Client: The target is a DUF3052 family protein from an Actinomycetes bacterium, and its sequence is: MGMKKGDLILEVGRADDCDSKVREELLAITGTEFLDSESQEVVDAVIIWWRDGDGDLVDELMDSLTYLSEGGAIWVFTPKVNRDGHVEPSDIQDAAPTAGLSQTSTISVAPDWSATRLVARKAGKR

My starting minibinder is: SRPAEKAVDIAIEAVKNGEAFAFYFRQAMLDVRNELVRQGDREAVERHIKLHLLLLKRVSALRKIKSKEEIIKRLREVKEIAKNN

A model of the two together, with the target as the first chain:
């Protein structure tokens, strides 16, 4: 995922279904604690635990982007197929450009979770 | 906020040009945020993030409107909010 020591990570959508090993591995790499939206700090990355039914993904992406430092990434964690709250890849593909983001990759981060990497688009692109 | 008013003006021009006005608004607001970060003014950054979130919610909602004239009218209302904050 490209995180490094000292990175600040904003975590959105934490609940009991989140994968604790993913969270522990990220924190072991950064050596920091996850921030929440009340911190109102500029962060190096945002991680979003997103399930079908959580609301409007475009709105959440736009909100998260206001906190993201130049060159940072948003990672959207979604439940895999055949899991409760599964999110179709097309939903992310459609929401990202509307929020001003480009999708760069999708990986498996846990048995039940995929992660999609989104980065800010350059000015003058759609 | 003068910088936020300018960001709304950029969005208005994007509408006139048939461009993604919410995207251009967001970019203009982020440019302001990045400058405030370079200046080291933590309180200004916090105030700007709050203002950005407030305005972006309103600007983003306008994407559902089909009429350019109506979008511009609504953006002028957003500009007034920016002026008063």
């Amino acid at each position: 995922m490209g995180m490094k020591k000292g990175d600040l990570i904003l975590e959105v959508g934490r609940a009991d279904d989140c994968d604790s090993k993913v969270r522990e591995e990220l924190l072991a790499i950064t050596g920091t604690e996850f921030l929440d939206s009340e911190s109102q700090e500029v962060v190096d990355a945002v991680i979003i635990w997103w399930r079908d039914g959580d609301g409007d993904l475009v709105d959440e992406l736009m909100d998260s982007l206001t906190y993201l430092s130049e060159g940072g990434a948003i990672w959207v964690f979604t439940p895999k197929v055949n899991r409760d709250g599964h999110v179709e890849p097309s939903d992310i593909q459609d929401a990202a450009p509307t929020a001003g983001l480009s999708q760069t990759s999708t990986i498996s981060v846990a048995p039940d979770w995929s992660a999609t990497r989104l980065v800010a688009r350059k000015a003058g692109k759609r | 906020s003068r910088p936020a008013e300018k960001a709304v003006d950029i969005a208005i021009e994007a509408v006139k040009n048939g461009e993604a006005f919410a995207f251009y608004f967001r970019q203009a607001m982020l440019d302001v945020r990045n400058e405030l970060v370079r200046q080291g003014d933590r309180e200004a950054v916090e105030r700007h993030i709050k203002l950005h979130l407030l305005l972006l919610k309103r600007v983003s909602a306008l994407r559902k409107i089909k009429s350019k004239e109506e979008i511009i009218k609504r953006l002028r209302e957003v500009k007034e909010i920016a002026k008063n904050n």

Consultant: Every structure and effect I describe is a model's prediction, plausible but not verified by measurement.

Client: What does Y24H do to the binder?

Consultant: Computed binding stays about level. Neither tyrosine nor histidine at this helix 2 position keeps a steady contact with the target, which probably explains the indifference. The starting design remains the incumbent.

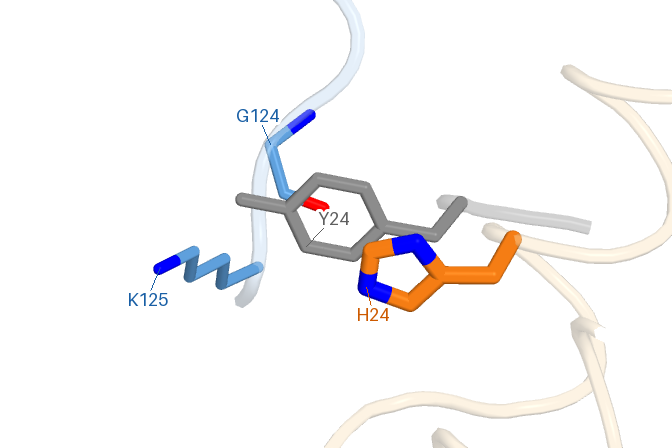
Y24H near target G124 and K125, with the old side chain gray, the new one orange and target residues blue. The close-ups each come from a single predicted structure, whose polar contacts are dashed; the text follows the consensus of the predictions, so the two can differ.

Client: And V45D, in helix 3?

Consultant: That swap is expected to hurt. The valine only grazes target V42, and with aspartate the model cannot place the binder reliably. A charge may be unwelcome beside that greasy side chain, so V45 stays.

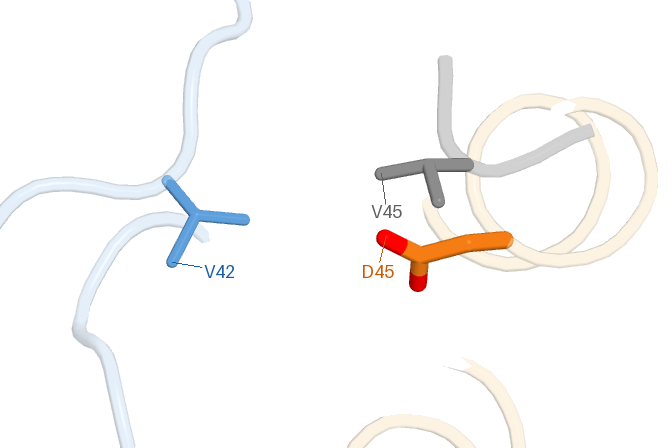
V45D with target V42.

Client: How does H52Y fare?

Consultant: It is expected to be a weaker binder. In helix 3, H52 rests against target T66, whereas the tyrosine design has no dependable binding arrangement. The larger ring may fit poorly there.

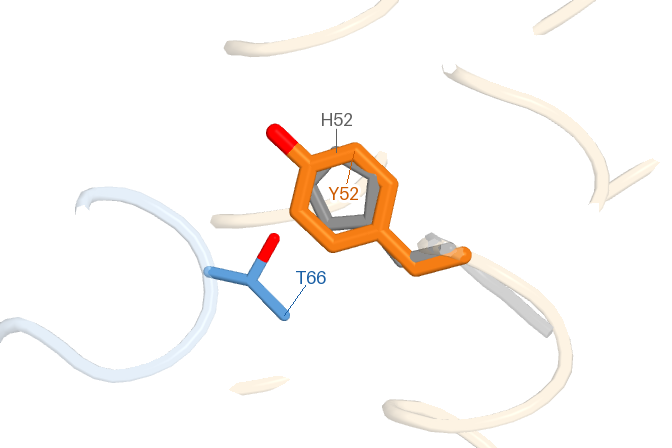
H52Y beside target T66.

Client: What about H52L?

Consultant: Computed binding goes down, and the placement is again uncertain. Leucine is no bulky ring, so size alone seems an incomplete explanation. Target T66 carries a hydroxyl and may prefer a compact neighbour with a polar group. We keep H52.

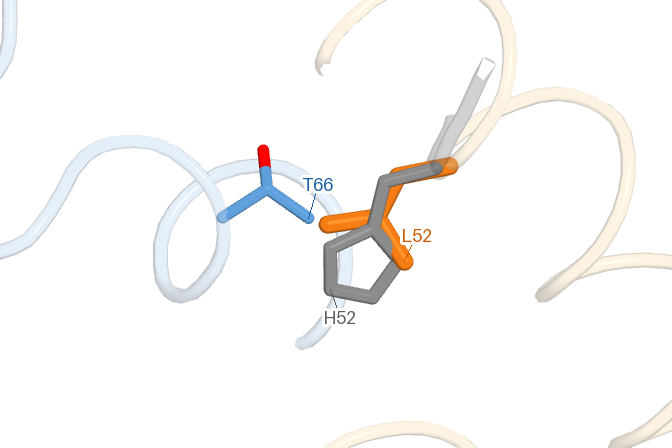
H52L beside target T66.

Client: What happens with R63K?

Consultant: It is inferior by the score. From helix 3, R63 brushes target V58, D59, M62 and T98, while the lysine design finds no convincing position. Both residues are positive, so arginine's reach or broad, flat tip may matter.

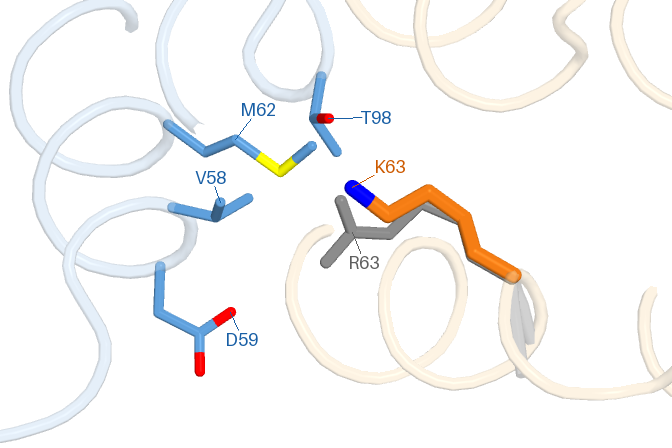
R63K laid onto the earlier design's pose, with target V58, D59, M62 and T98.

Client: And N34T, in helix 2?

Consultant: This is expected to hurt. N34 makes only glancing contact with target E70, and threonine leaves the docking in doubt. So light a contact hardly explains the loss, though threonine's branched side chain is generally awkward in helices.

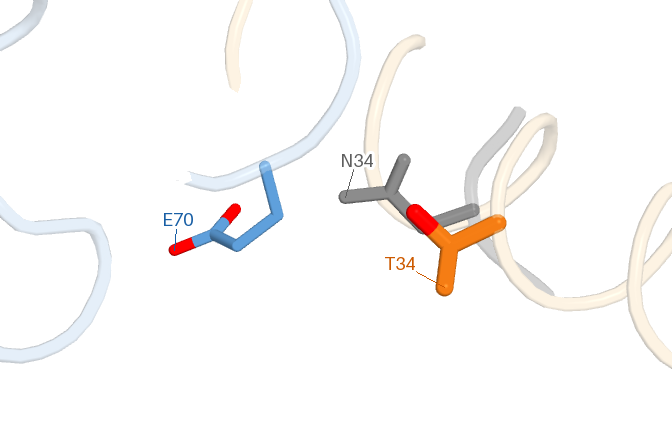
N34T near target E70.

Client: What do you make of E46R?

Consultant: It is expected to be a much stronger binder. The glutamate in helix 3 scarcely reaches target Q40, but arginine lies against it and forms a salt bridge with target E41. Offering this acidic loop a positive charge in place of a negative one likely drives the gain, even though binder F23 loses contact with target R121. This design becomes the incumbent.

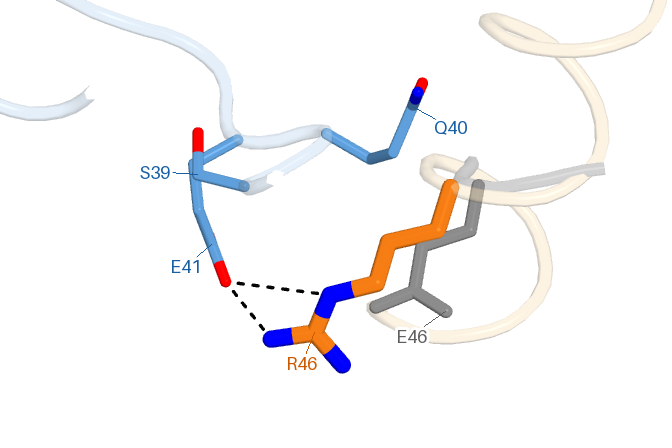
E46R with target S39, Q40 and E41.

Client: With that in place, how is N34D?

Consultant: Computed binding goes down. In the incumbent, N34 sits against target E70. Aspartate has nearly the same shape but brings a negative charge close to that glutamate, so repulsion is the likely cost. N34 stays.

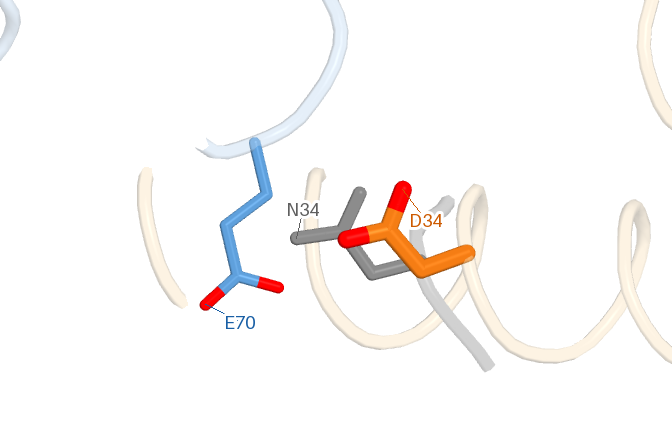
N34D near target E70.

Client: What about L56Y, in helix 3?

Consultant: It is far inferior by the score. Both side chains lean on target M62, but other contacts shift. Binder F23 leaves target G100 for R121 and K122, and binder R63 gains a hydrogen bond to the backbone of target T98. I infer that the big ring nudges the binder into a poorer fit, despite those added contacts.

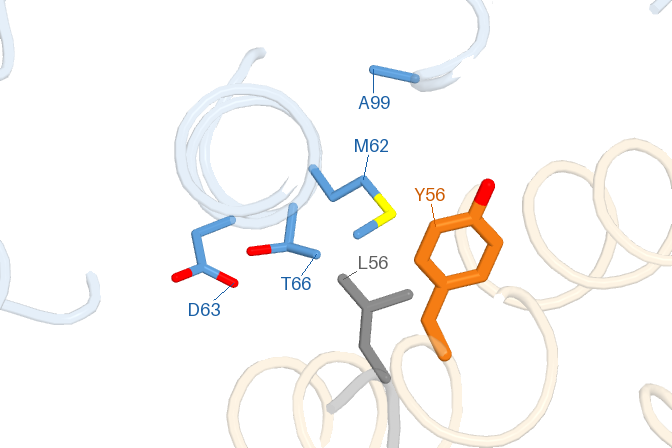
L56Y among target M62, D63, T66 and A99.

Client: And L56K?

Consultant: It is expected to be a weaker binder. Lysine keeps the contact with target M62 and adds a salt bridge to target D63. That apparently fails to compensate for losing leucine's compact, nonpolar surface against the methionine. L56 remains.

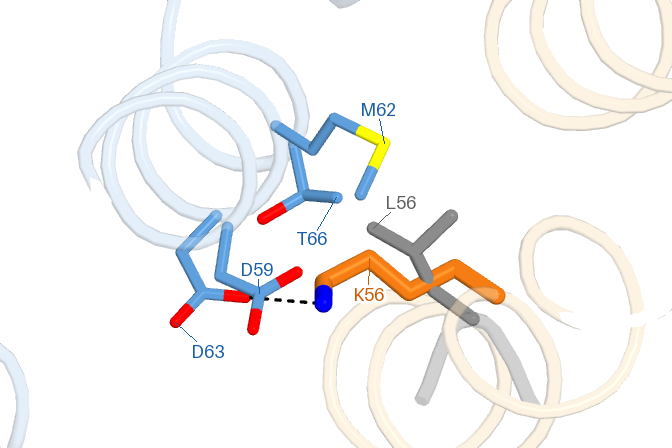
L56K among target D59, M62, D63 and T66.

Client: How does A22L do?

Consultant: Computed binding goes up sharply. Alanine in helix 2 has no lasting target contact, while leucine just reaches target M62 and T98. Meanwhile, binder F23 loses its contact with target G100, and binder R26 its contact with target L65. Extra nonpolar surface near M62 may help, but these light touches don't account for so large a gain. The new incumbent carries E46R and A22L.

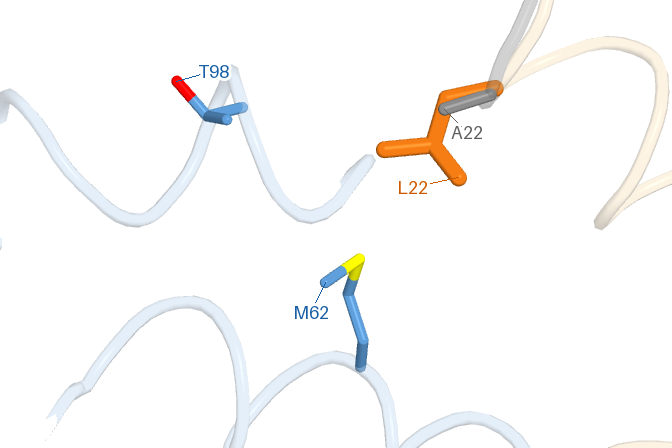
A22L with target M62 and T98.

Client: What does K50R change?

Consultant: The two designs are about even by the score. At this helix 3 position both residues lie along target Q40, and arginine adds a hydrogen bond to it. That bond may merely replace one with water, giving little net benefit. We keep K50.

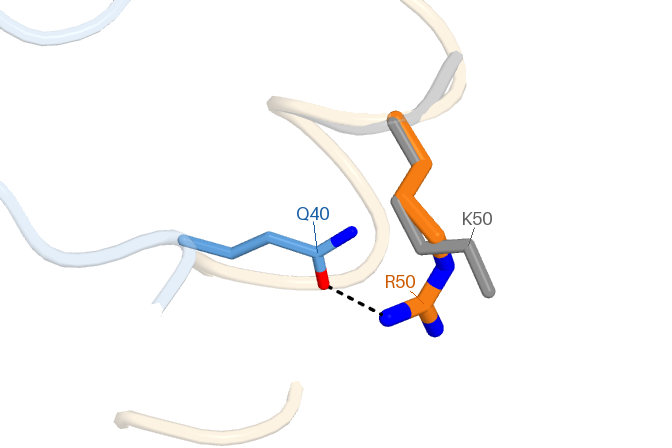
K50R beside target Q40.

Client: And R33I?

Consultant: That is expected to hurt badly. From helix 2, R33 contacts target V42 and hydrogen bonds to the backbone of target T66 and L68. Isoleucine's side chain cannot make such bonds, and the model no longer settles on a placement. This suggests that R33 anchors the binder.

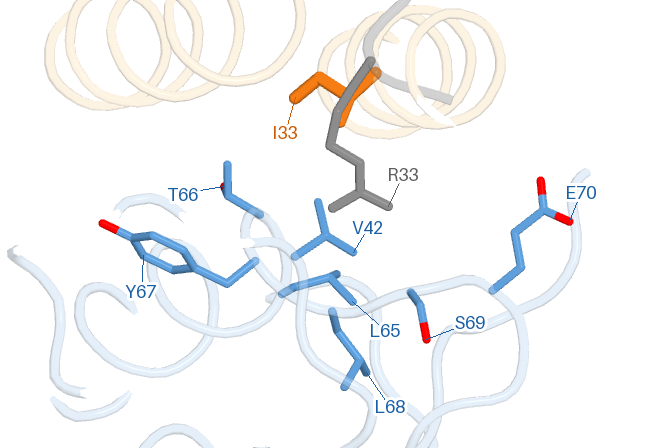
R33I with target V42 and the stretch from L65 to E70.

Client: What about R42K, in the binder's helix 3?

Consultant: Computed binding is essentially unchanged. R42 forms a salt bridge with target E41, while lysine holds no consistent target contact. The bridge seems dispensable, perhaps because binder R46 also pairs with E41. The incumbent stands.

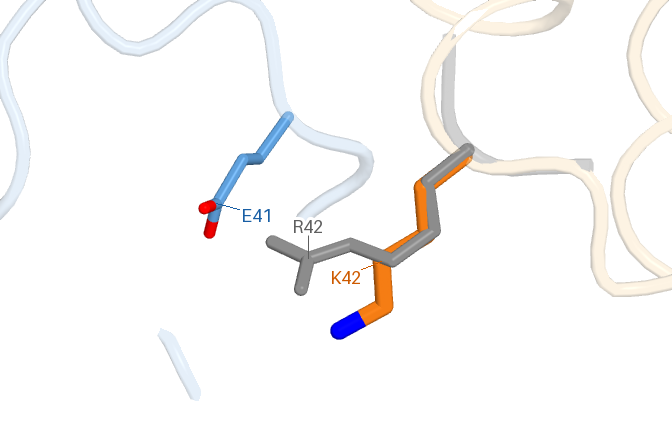
R42K near target E41.

Client: How does R63K fare on this incumbent?

Consultant: It is expected to be a weaker binder here too. Arginine now nestles against target T98, which lysine only skims. Taken with the earlier design, this suggests that positive charge alone is not enough, and R63 stays.

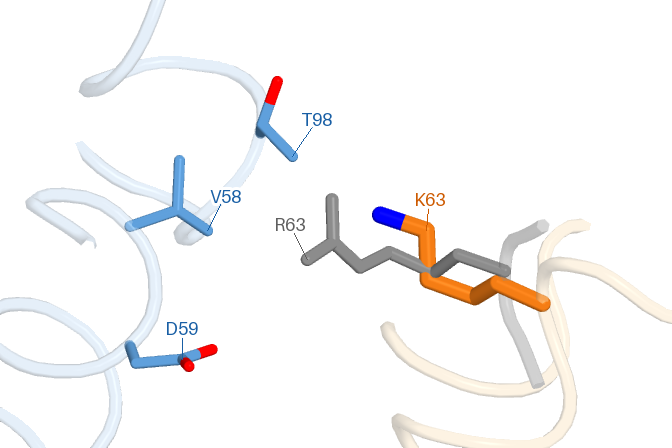
R63K with target V58, D59 and T98.

Client: And R26M, in helix 2?

Consultant: It is superior by the score. R26 contacts target M62 and A99 and hydrogen bonds to the A99 backbone. Methionine gives up A99 and settles against target M62 and L65, a greasy patch that plausibly suits it better.

Elsewhere, binder F23 regains target G100, and binder R63 gains a salt bridge with target D56. Binder S60 trades its contact with target M62 for a hydrogen bond to target D59. The benefit may come partly from these shifts. R26M joins the incumbent.

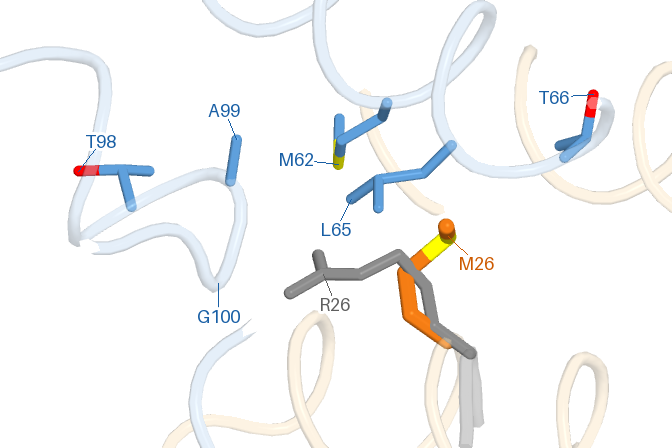
R26M with target M62, L65, T66, T98, A99 and G100.

Client: What happens with L22F?

Consultant: Computed binding goes down. L22 now rests on target M62, whereas phenylalanine leans on target T98 instead, and binder F23 loses target A123. The ring may be too bulky for a space that leucine fills better than alanine does. We keep L22.

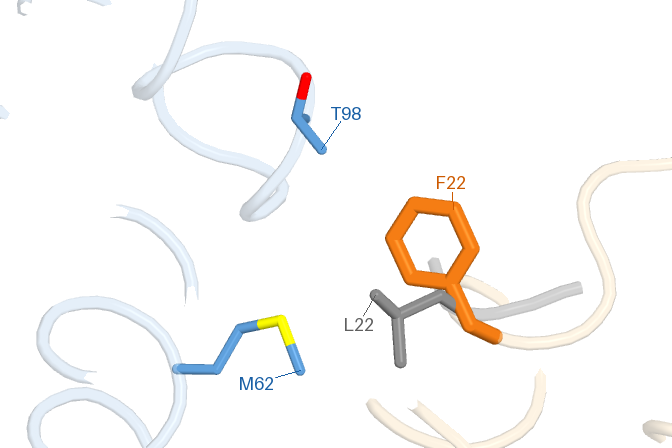
L22F with target M62 and T98.

Client: And H52Q?

Consultant: It is expected to bind about as well as the incumbent. Glutamine preserves the contact with target T66 and adds a hydrogen bond to it, while binder I49 also comes against T66. That fits a preference for a modest polar side chain here, although tyrosine and leucine were tried on the starting design. With no clear gain, H52 stays.

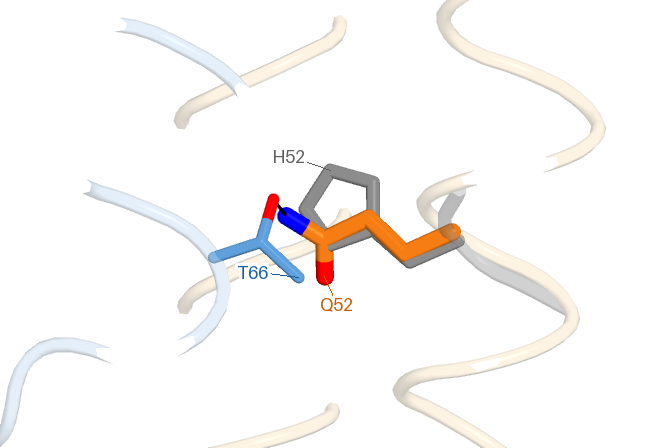
H52Q beside target T66.

Client: Which design is best overall?

Consultant: The one carrying E46R, A22L and R26M. It is predicted to bind far better than the start, and the model is confident about its interface. Its sequence is: SRPAEKAVDIAIEAVKNGEAFLFYFMQAMLDVRNELVRQGDREAVRRHIKLHLLLLKRVSALRKIKSKEEIIKRLREVKEIAKNN

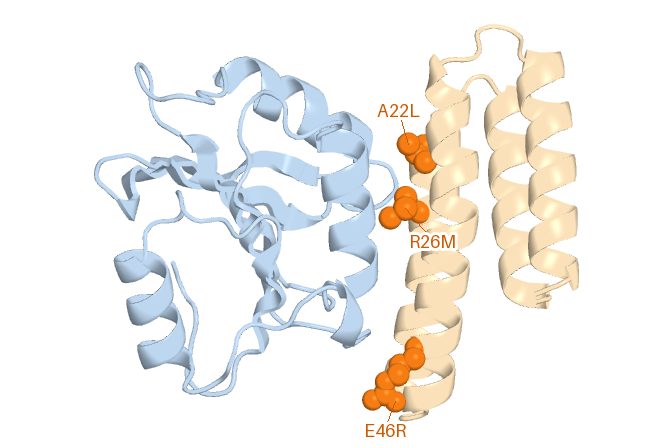
The whole final complex, with the target pale blue, the binder pale orange and side chains that differ from the start as orange spheres.

Client: So what does this target want from a binder?

Consultant: The predictions favor medium-sized nonpolar side chains around target M62 and L65, supplied by binder L22, M26 and L56. Beside that patch, binder L53 covers target D63, T66 and Y67, I49 meets target Y67, and F23 meets target G100 and A123, though no swap tests those three binder positions.

Around this core, they favor arginine at binder position 46 for target Q40 and E41, at 33 for the backbone of target T66 and L68, and at 63 for target D56 and D59. Binder R38 also pairs with target E70. Histidine or glutamine suits binder position 52, while 42 and 50 take either lysine or arginine.

In the binder, the predictions argue against aromatic rings at 22 and 56, lysine at 56 and 63, tyrosine or leucine at 52, isoleucine at 33, threonine at 34, and acidic residues at 34, 45 and 46. An added hydrogen bond or salt bridge does not by itself improve computed binding, and seems to pay only when the side chain also suits its surroundings.